The target is a UBC core domain-containing protein from Pichia, possibly a single domain of it.

Target sequence: MSSAAHKRLLKEVHQTADPASLPDSIVSLHPRSESDLHNWVAVIHPSASSGSLYAAGYFRLLICVPPAYPLEPPQIRFDVDNPAGAGAGAKDPICRQIPHCNVDFKTGEICLDILKPDCWSPAWTLQTAVLAIVVLLDNQEPDSPLNVDMANLFRLDDQTAIRSVINYYVHRPV

Starting minibinder sequence: DEIFKEYPESEKAYVGIFRIGYEENEKDEEVLEGYKKAIKEYVKKRFSHLSEEEQEEAIDILIDYFENQ

In silico complex, binder last:
Amino acid sequence: MSSAAHKRLLKEVHQTADPASLPDSIVSLHPRSESDLHNWVAVIHPSASSGSLYAAGYFRLLICVPPAYPLEPPQIRFDVDNPAGAGAGAKDPICRQIPHCNVDFKTGEICLDILKPDCWSPAWTLQTAVLAIVVLLDNQEPDSPLNVDMANLFRLDDQTAIRSVINYYVHRPV
Amino acid sequence: DEIFKEYPESEKAYVGIFRIGYEENEKDEEVLEGYKKAIKEYVKKRFSHLSEEEQEEAIDILIDYFENQ
């Protein structure tokens, strides 16, 4: 089990090592430490050409890979705990508050079907999972919310409020 | 007050998100001013058909609601 996970993760390290090989919306995806392949960090930047409401933002994802990977999905959340936001670097500030129907505003927890054990496929990779989160940003599901207030705005179709909230937090990075 | 005679659920949700964000940012005064600016811009867009006086009344109502949560 851990040997199969380790072999798979080494393969994925090689596949993601060159940022130029990543989809445009994935700025980086790598293990947090060379000695620990079960904890990864990603930075995503949704494409402006997709019309994303989040297009101005950079978002950090924390990825915990279980011992039974790839038979079990990775556990992924937005990094909302950035007390070092002052030291996070000024060039590409990370947005730590993500107003989205399917993201817990306080914890960064993500509700996405493919990350659930029942819907996960061992054929998918960490890159596939991260890309699915990029897609989720543009495809909010108000019927299974982790953020009830955002879901209410979507159900009522108050586009002015939705754009106001997202724009505020995207342009006020950590 | 006629503007919000039927206070829509969307305005409540909108202010609520900002209230949670304000508390998660340790109630910083600069963050508070940013929320007030966002509320002002929201009202001017959402209620662009109203007079400037009516828009200012709506802004005051939403800011008061935010501050009294």

All structures and outcomes described here are computed, not measured.

## Variant 1: S10N

The replacement S10N, in the binder's first helix, is predicted to weaken binding. S10 hydrogen-bonds to D158 in a target loop. Asparagine can also donate hydrogen bonds, but its longer side chain may not suit this spacing. The variant cannot be placed reliably on the target, so its contacts are unknown.

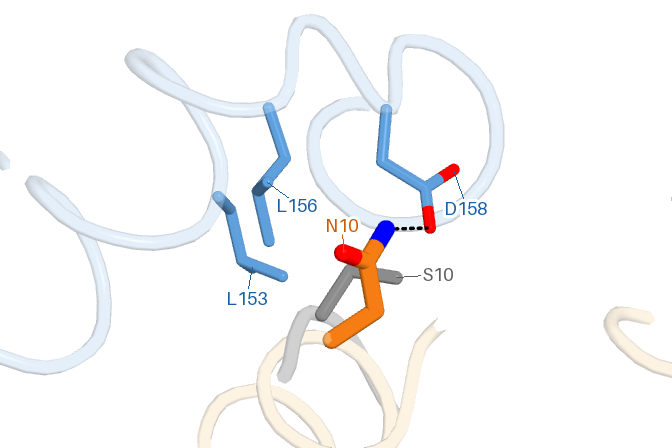
S10N near target L153, L156 and D158, with the old side chain gray, the new one orange and target residues blue. Here and below, any dashes link polar atoms that lie close in one sampled model; the text counts only contacts that most of the models share.

## Variant 2: I17V

With I17V, the binder is predicted to bind more weakly. In the first helix, I17 rests against target F105, D149, M150 and V165, a largely hydrophobic patch. Valine loses F105 while keeping the rest, and binder N25 loses its hydrogen bond to target R96. The shorter side chain probably fills the patch less well.

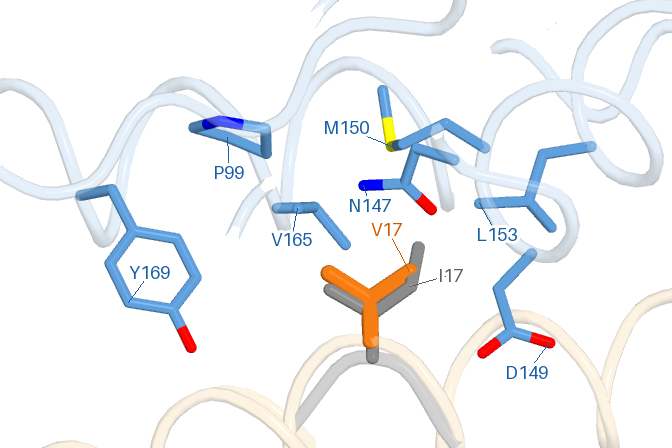
I17V with target D149, M150, L153 and V165.

## Variant 3: E9P and A13L

Together, E9P and A13L are expected to hurt greatly, and the complex is modelled without confidence. Binder E9 only grazes target L156, whereas A13 lies against D149 and L153. Proline could disturb the first helix and leucine could crowd the target, but their effects cannot be separated.

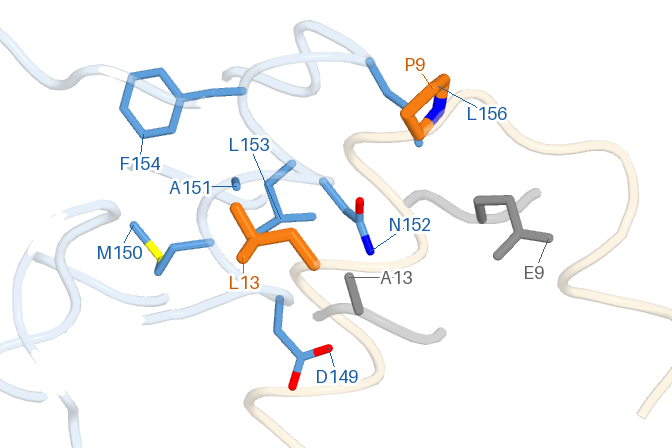
E9P and A13L laid onto the baseline's pose, near target D149, L153 and L156.

## Variant 4: G21L

G21L is predicted to make binding much weaker. G21, in the first helix, lightly brushes target Q97, F105 and Y169. Such sparse contact might look like room to fill, but glycine may be what lets the helix approach so closely. No dependable arrangement emerges for the leucine variant, so crowding remains an inference.

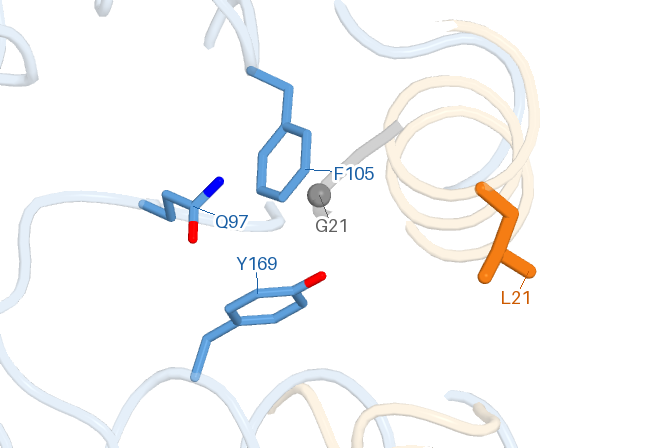
G21L laid onto the baseline's pose, beside target Q97, F105 and Y169.

## Variant 5: I17F and K45R

The variant carrying I17F and K45R is predicted to bind far more weakly, with an uncertain placement. A rigid aromatic ring may be too large for the patch around target M150 and V165 that I17 occupies. Binder K45, in the second helix, scarcely reaches target T160, and arginine preserves its charge. The ring is a plausible cause, though it is not tested alone.

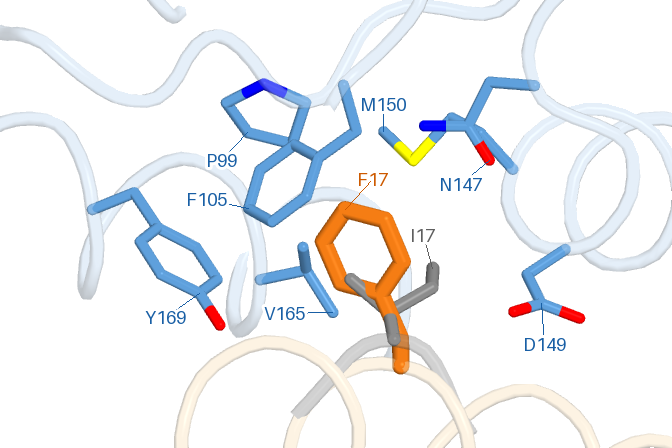
I17F with target F105, D149, M150 and V165.

## Variant 6: A13P

A large loss of predicted affinity follows A13P. Alanine favors a helix and fits against target D149 and L153. Proline lacks the amide hydrogen that helical bonding requires, and probably distorts the binder at this contact, although the modelled complex is too uncertain to show it.

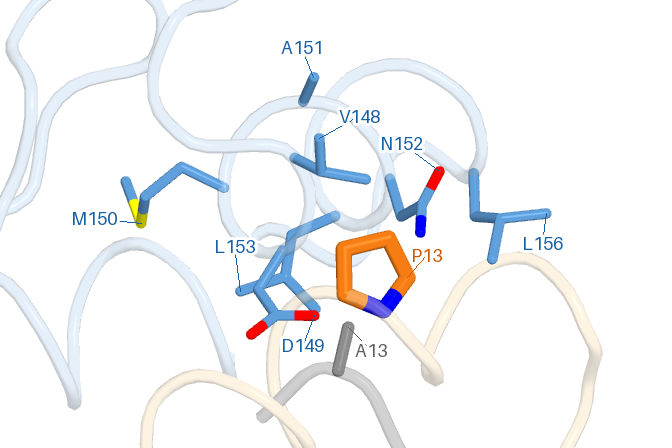
A13P laid onto the baseline's pose, near target D149 and L153.

## Variant 7: G34L

G34L is expected to hurt binding. G34, in the binder's second helix, makes only slight contact with target Y168. Leucine could in principle cover that ring, but it may instead push the helix away. Without a trustworthy placement, the contacts cannot explain the result.

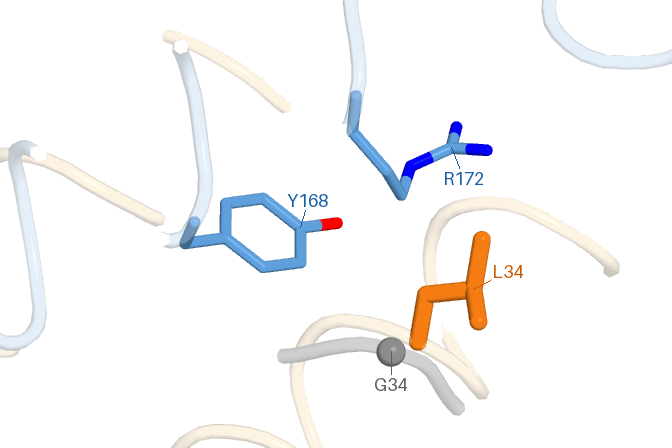
G34L near target Y168 and R172.

## Variant 8: I17L

I17L leaves predicted binding essentially unchanged, and the baseline keeps isoleucine. Leucine retains target D149, M150 and V165, exchanges F105 for L153, and makes a backbone hydrogen bond to Y169. Binder I20 meanwhile loses contact with target K106. Since both leucine and valine give up F105, aliphatic volume seems to matter more than that particular contact.

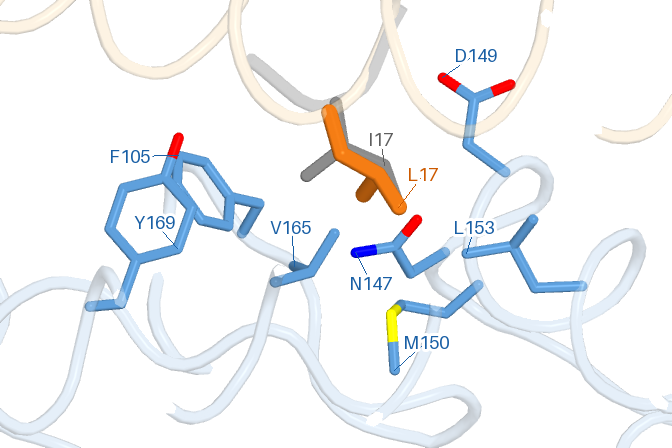
I17L among target F105, D149, M150, L153, V165 and Y169.

## Variant 9: I17E

Binding is predicted to be much weaker with I17E, and the binder's position becomes doubtful. Glutamate would bring a negative charge to a site bordered by hydrophobic target residues and the acidic D149. Both burial of the charge and repulsion are likely penalties.

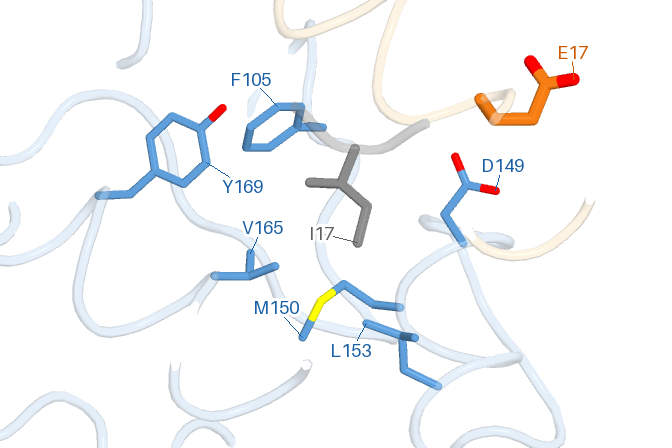
I17E laid onto the baseline's pose, near target F105, D149, M150 and V165.

## Variant 10: V31H

The V31H variant is predicted to bind more tightly and becomes the baseline. In the second helix, valine leans against target R172, whereas histidine hydrogen-bonds to Y168. A polar ring appears to suit this edge of the interface, supplying an interaction that valine's side chain cannot make.

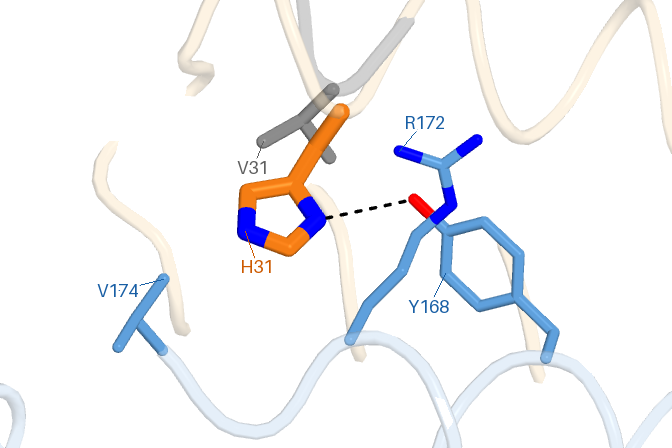
V31H with target Y168, R172 and V174.

## Variant 11: E24R and A38S

Relative to the new baseline, E24R with A38S is expected to hurt considerably. Binder E24, in the first helix, lies against target K106, while arginine instead hydrogen-bonds to the backbone of V80. In the second helix, A38 skims target S164, and serine adds only a faint contact with Y168. Reversing the charge beside a lysine may be costly, but neither replacement is isolated.

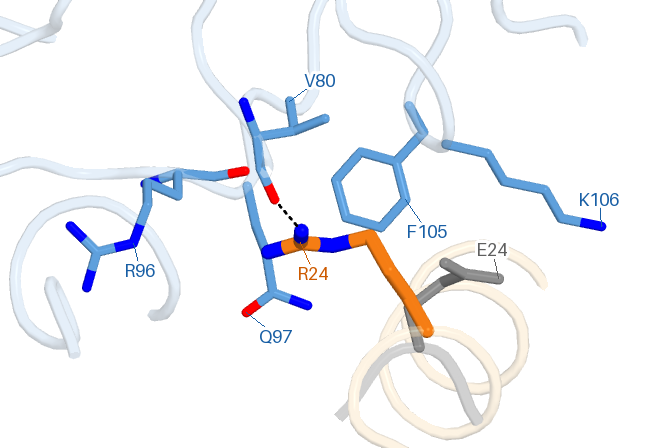
E24R near target V80, R96, Q97 and K106.

## Variant 12: A13S and K45R

Combining A13S and K45R is predicted to weaken binding sharply, and gives no reliable model of the complex. Serine adds a hydroxyl where A13 meets target D149 and L153, and it favors helices less than alanine does. Arginine lengthens binder K45, which now rests against target T160. Either could contribute, as K45R again appears only alongside another replacement.

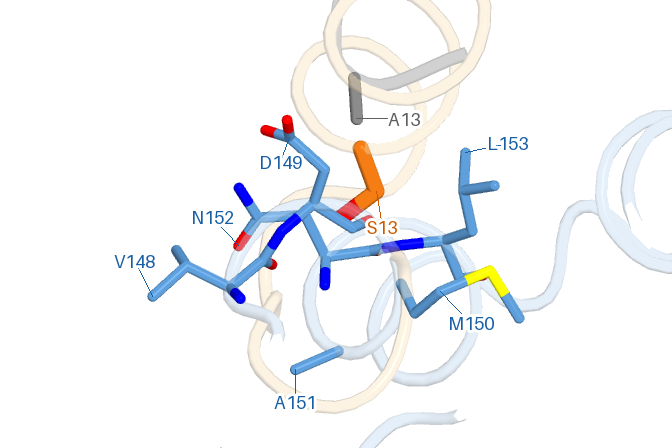
A13S laid onto the baseline's pose, near target D149 and L153.

## Variant 13: G16R and K45E

With G16R and K45E, the binder is predicted to bind much more tightly, and both are carried into the baseline. G16, in the first helix, hardly contacts target D149, whereas arginine lies along it and forms a salt bridge. Glutamate at binder position 45 keeps the contact with target T160 and gains a salt bridge to R163. Binder I17 also reaches target L153. Matching the target's charges from both helices probably accounts for the gain, though the share of each replacement is unknown.

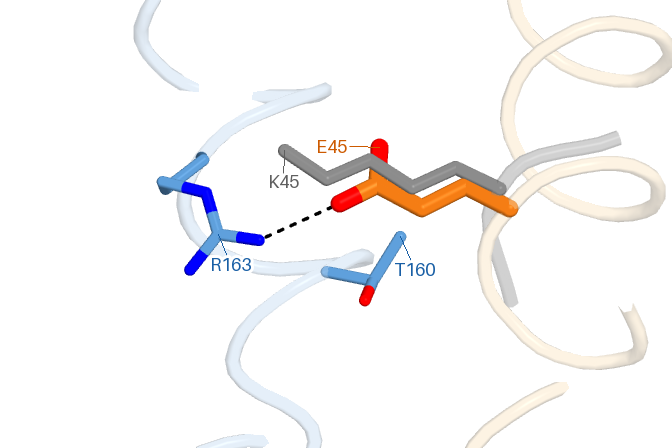
K45E with target T160 and R163.

## Variant 14: Y14L and Y35F

Y14L and Y35F together are expected to hurt greatly. Y14, in the first helix, covers target A161, S164 and V165 and hydrogen-bonds to S164; leucine keeps only A161 and V165. In the second helix, phenylalanine preserves the contacts of Y35 with target Y168 and Y169, but not its hydrogen bond to Y169.

Elsewhere, binder I17 loses target F105 and L153 while gaining a backbone hydrogen bond to Y169, and binder E11 no longer sits near the like-charged target D158. The missing tyrosine hydroxyls and altered packing may explain the loss, which cannot be assigned to either replacement alone.

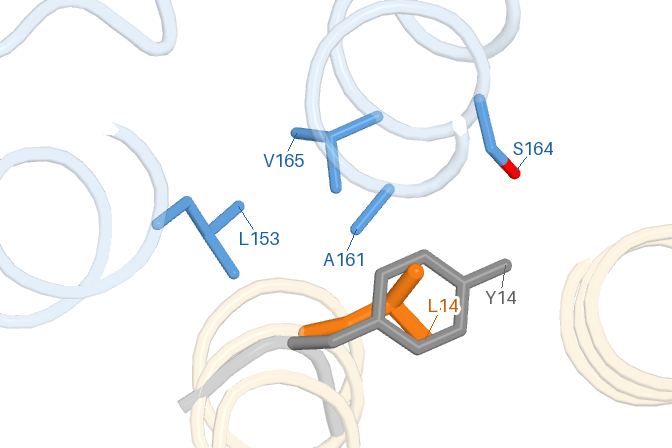
Y14L with target L153, A161, S164 and V165.

## Variant 15: S10Y

S10Y is predicted to bind more weakly than the baseline. Serine touches target L156 and D158 and hydrogen-bonds to D158, while tyrosine retains only L156. The shifts at binder I17 and E11 seen in the previous variant recur. Taken with S10N, this suggests that the site favors a short hydrogen-bond donor.

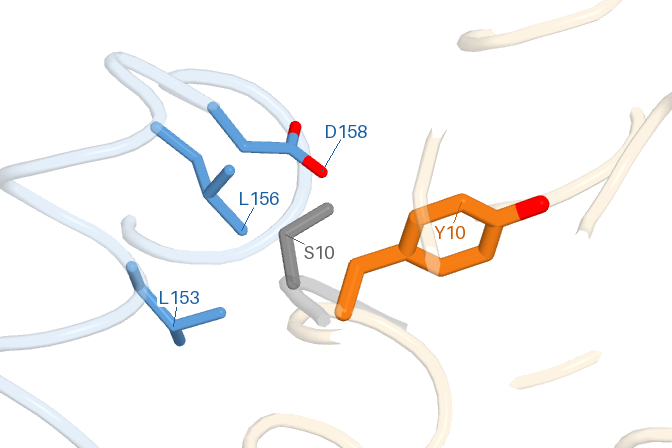
S10Y near target L153, L156 and D158.

## The resulting design

The best design is variant 13, which differs from the start by G16R, V31H and K45E. It is predicted to bind far more tightly than the starting binder, and its interface is modelled with confidence.

Final sequence: DEIFKEYPESEKAYVRIFRIGYEENEKDEEHLEGYKKAIKEYVKERFSHLSEEEQEEAIDILIDYFENQ

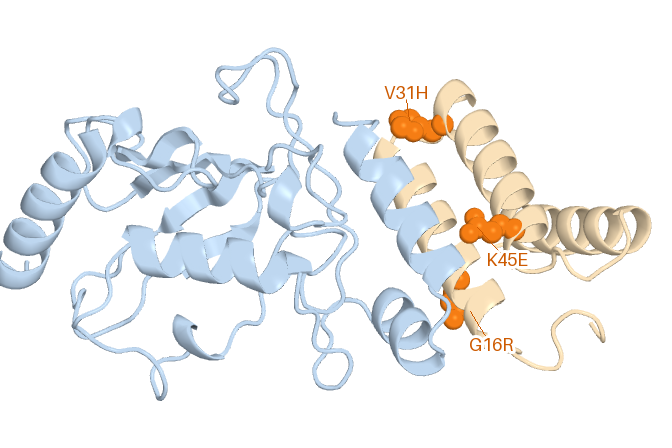
The final complex, with the target pale blue, the binder pale orange and side chains that differ from the start as orange spheres.

## What the target favors

The predictions favor an aliphatic center, with isoleucine or leucine at binder position 17 against target M150, L153 and V165. Beside it, binder Y14, F18 and Y35 cover the target helix bearing S164, V165, Y168 and Y169. Both tyrosines supply hydrogen bonds and appear worth keeping, although they were replaced only as a pair.

Around this center, the predictions favor complementary polar side chains: binder S10 at target D158, H31 at Y168, and, tested together, R16 at D149 and E45 at R163. Binder Y42 and R46 also engage target D158, and N25 bonds to R96 and Q97, but these positions were not varied.

The predictions disfavor shrinking binder position 17 or making it acidic, enlarging S10, placing proline at 13, and putting leucine at G21 or G34. Evidence from paired replacements also argues, less firmly, for keeping alanine at 13 and glutamate at 24, and for avoiding an aromatic ring at 17.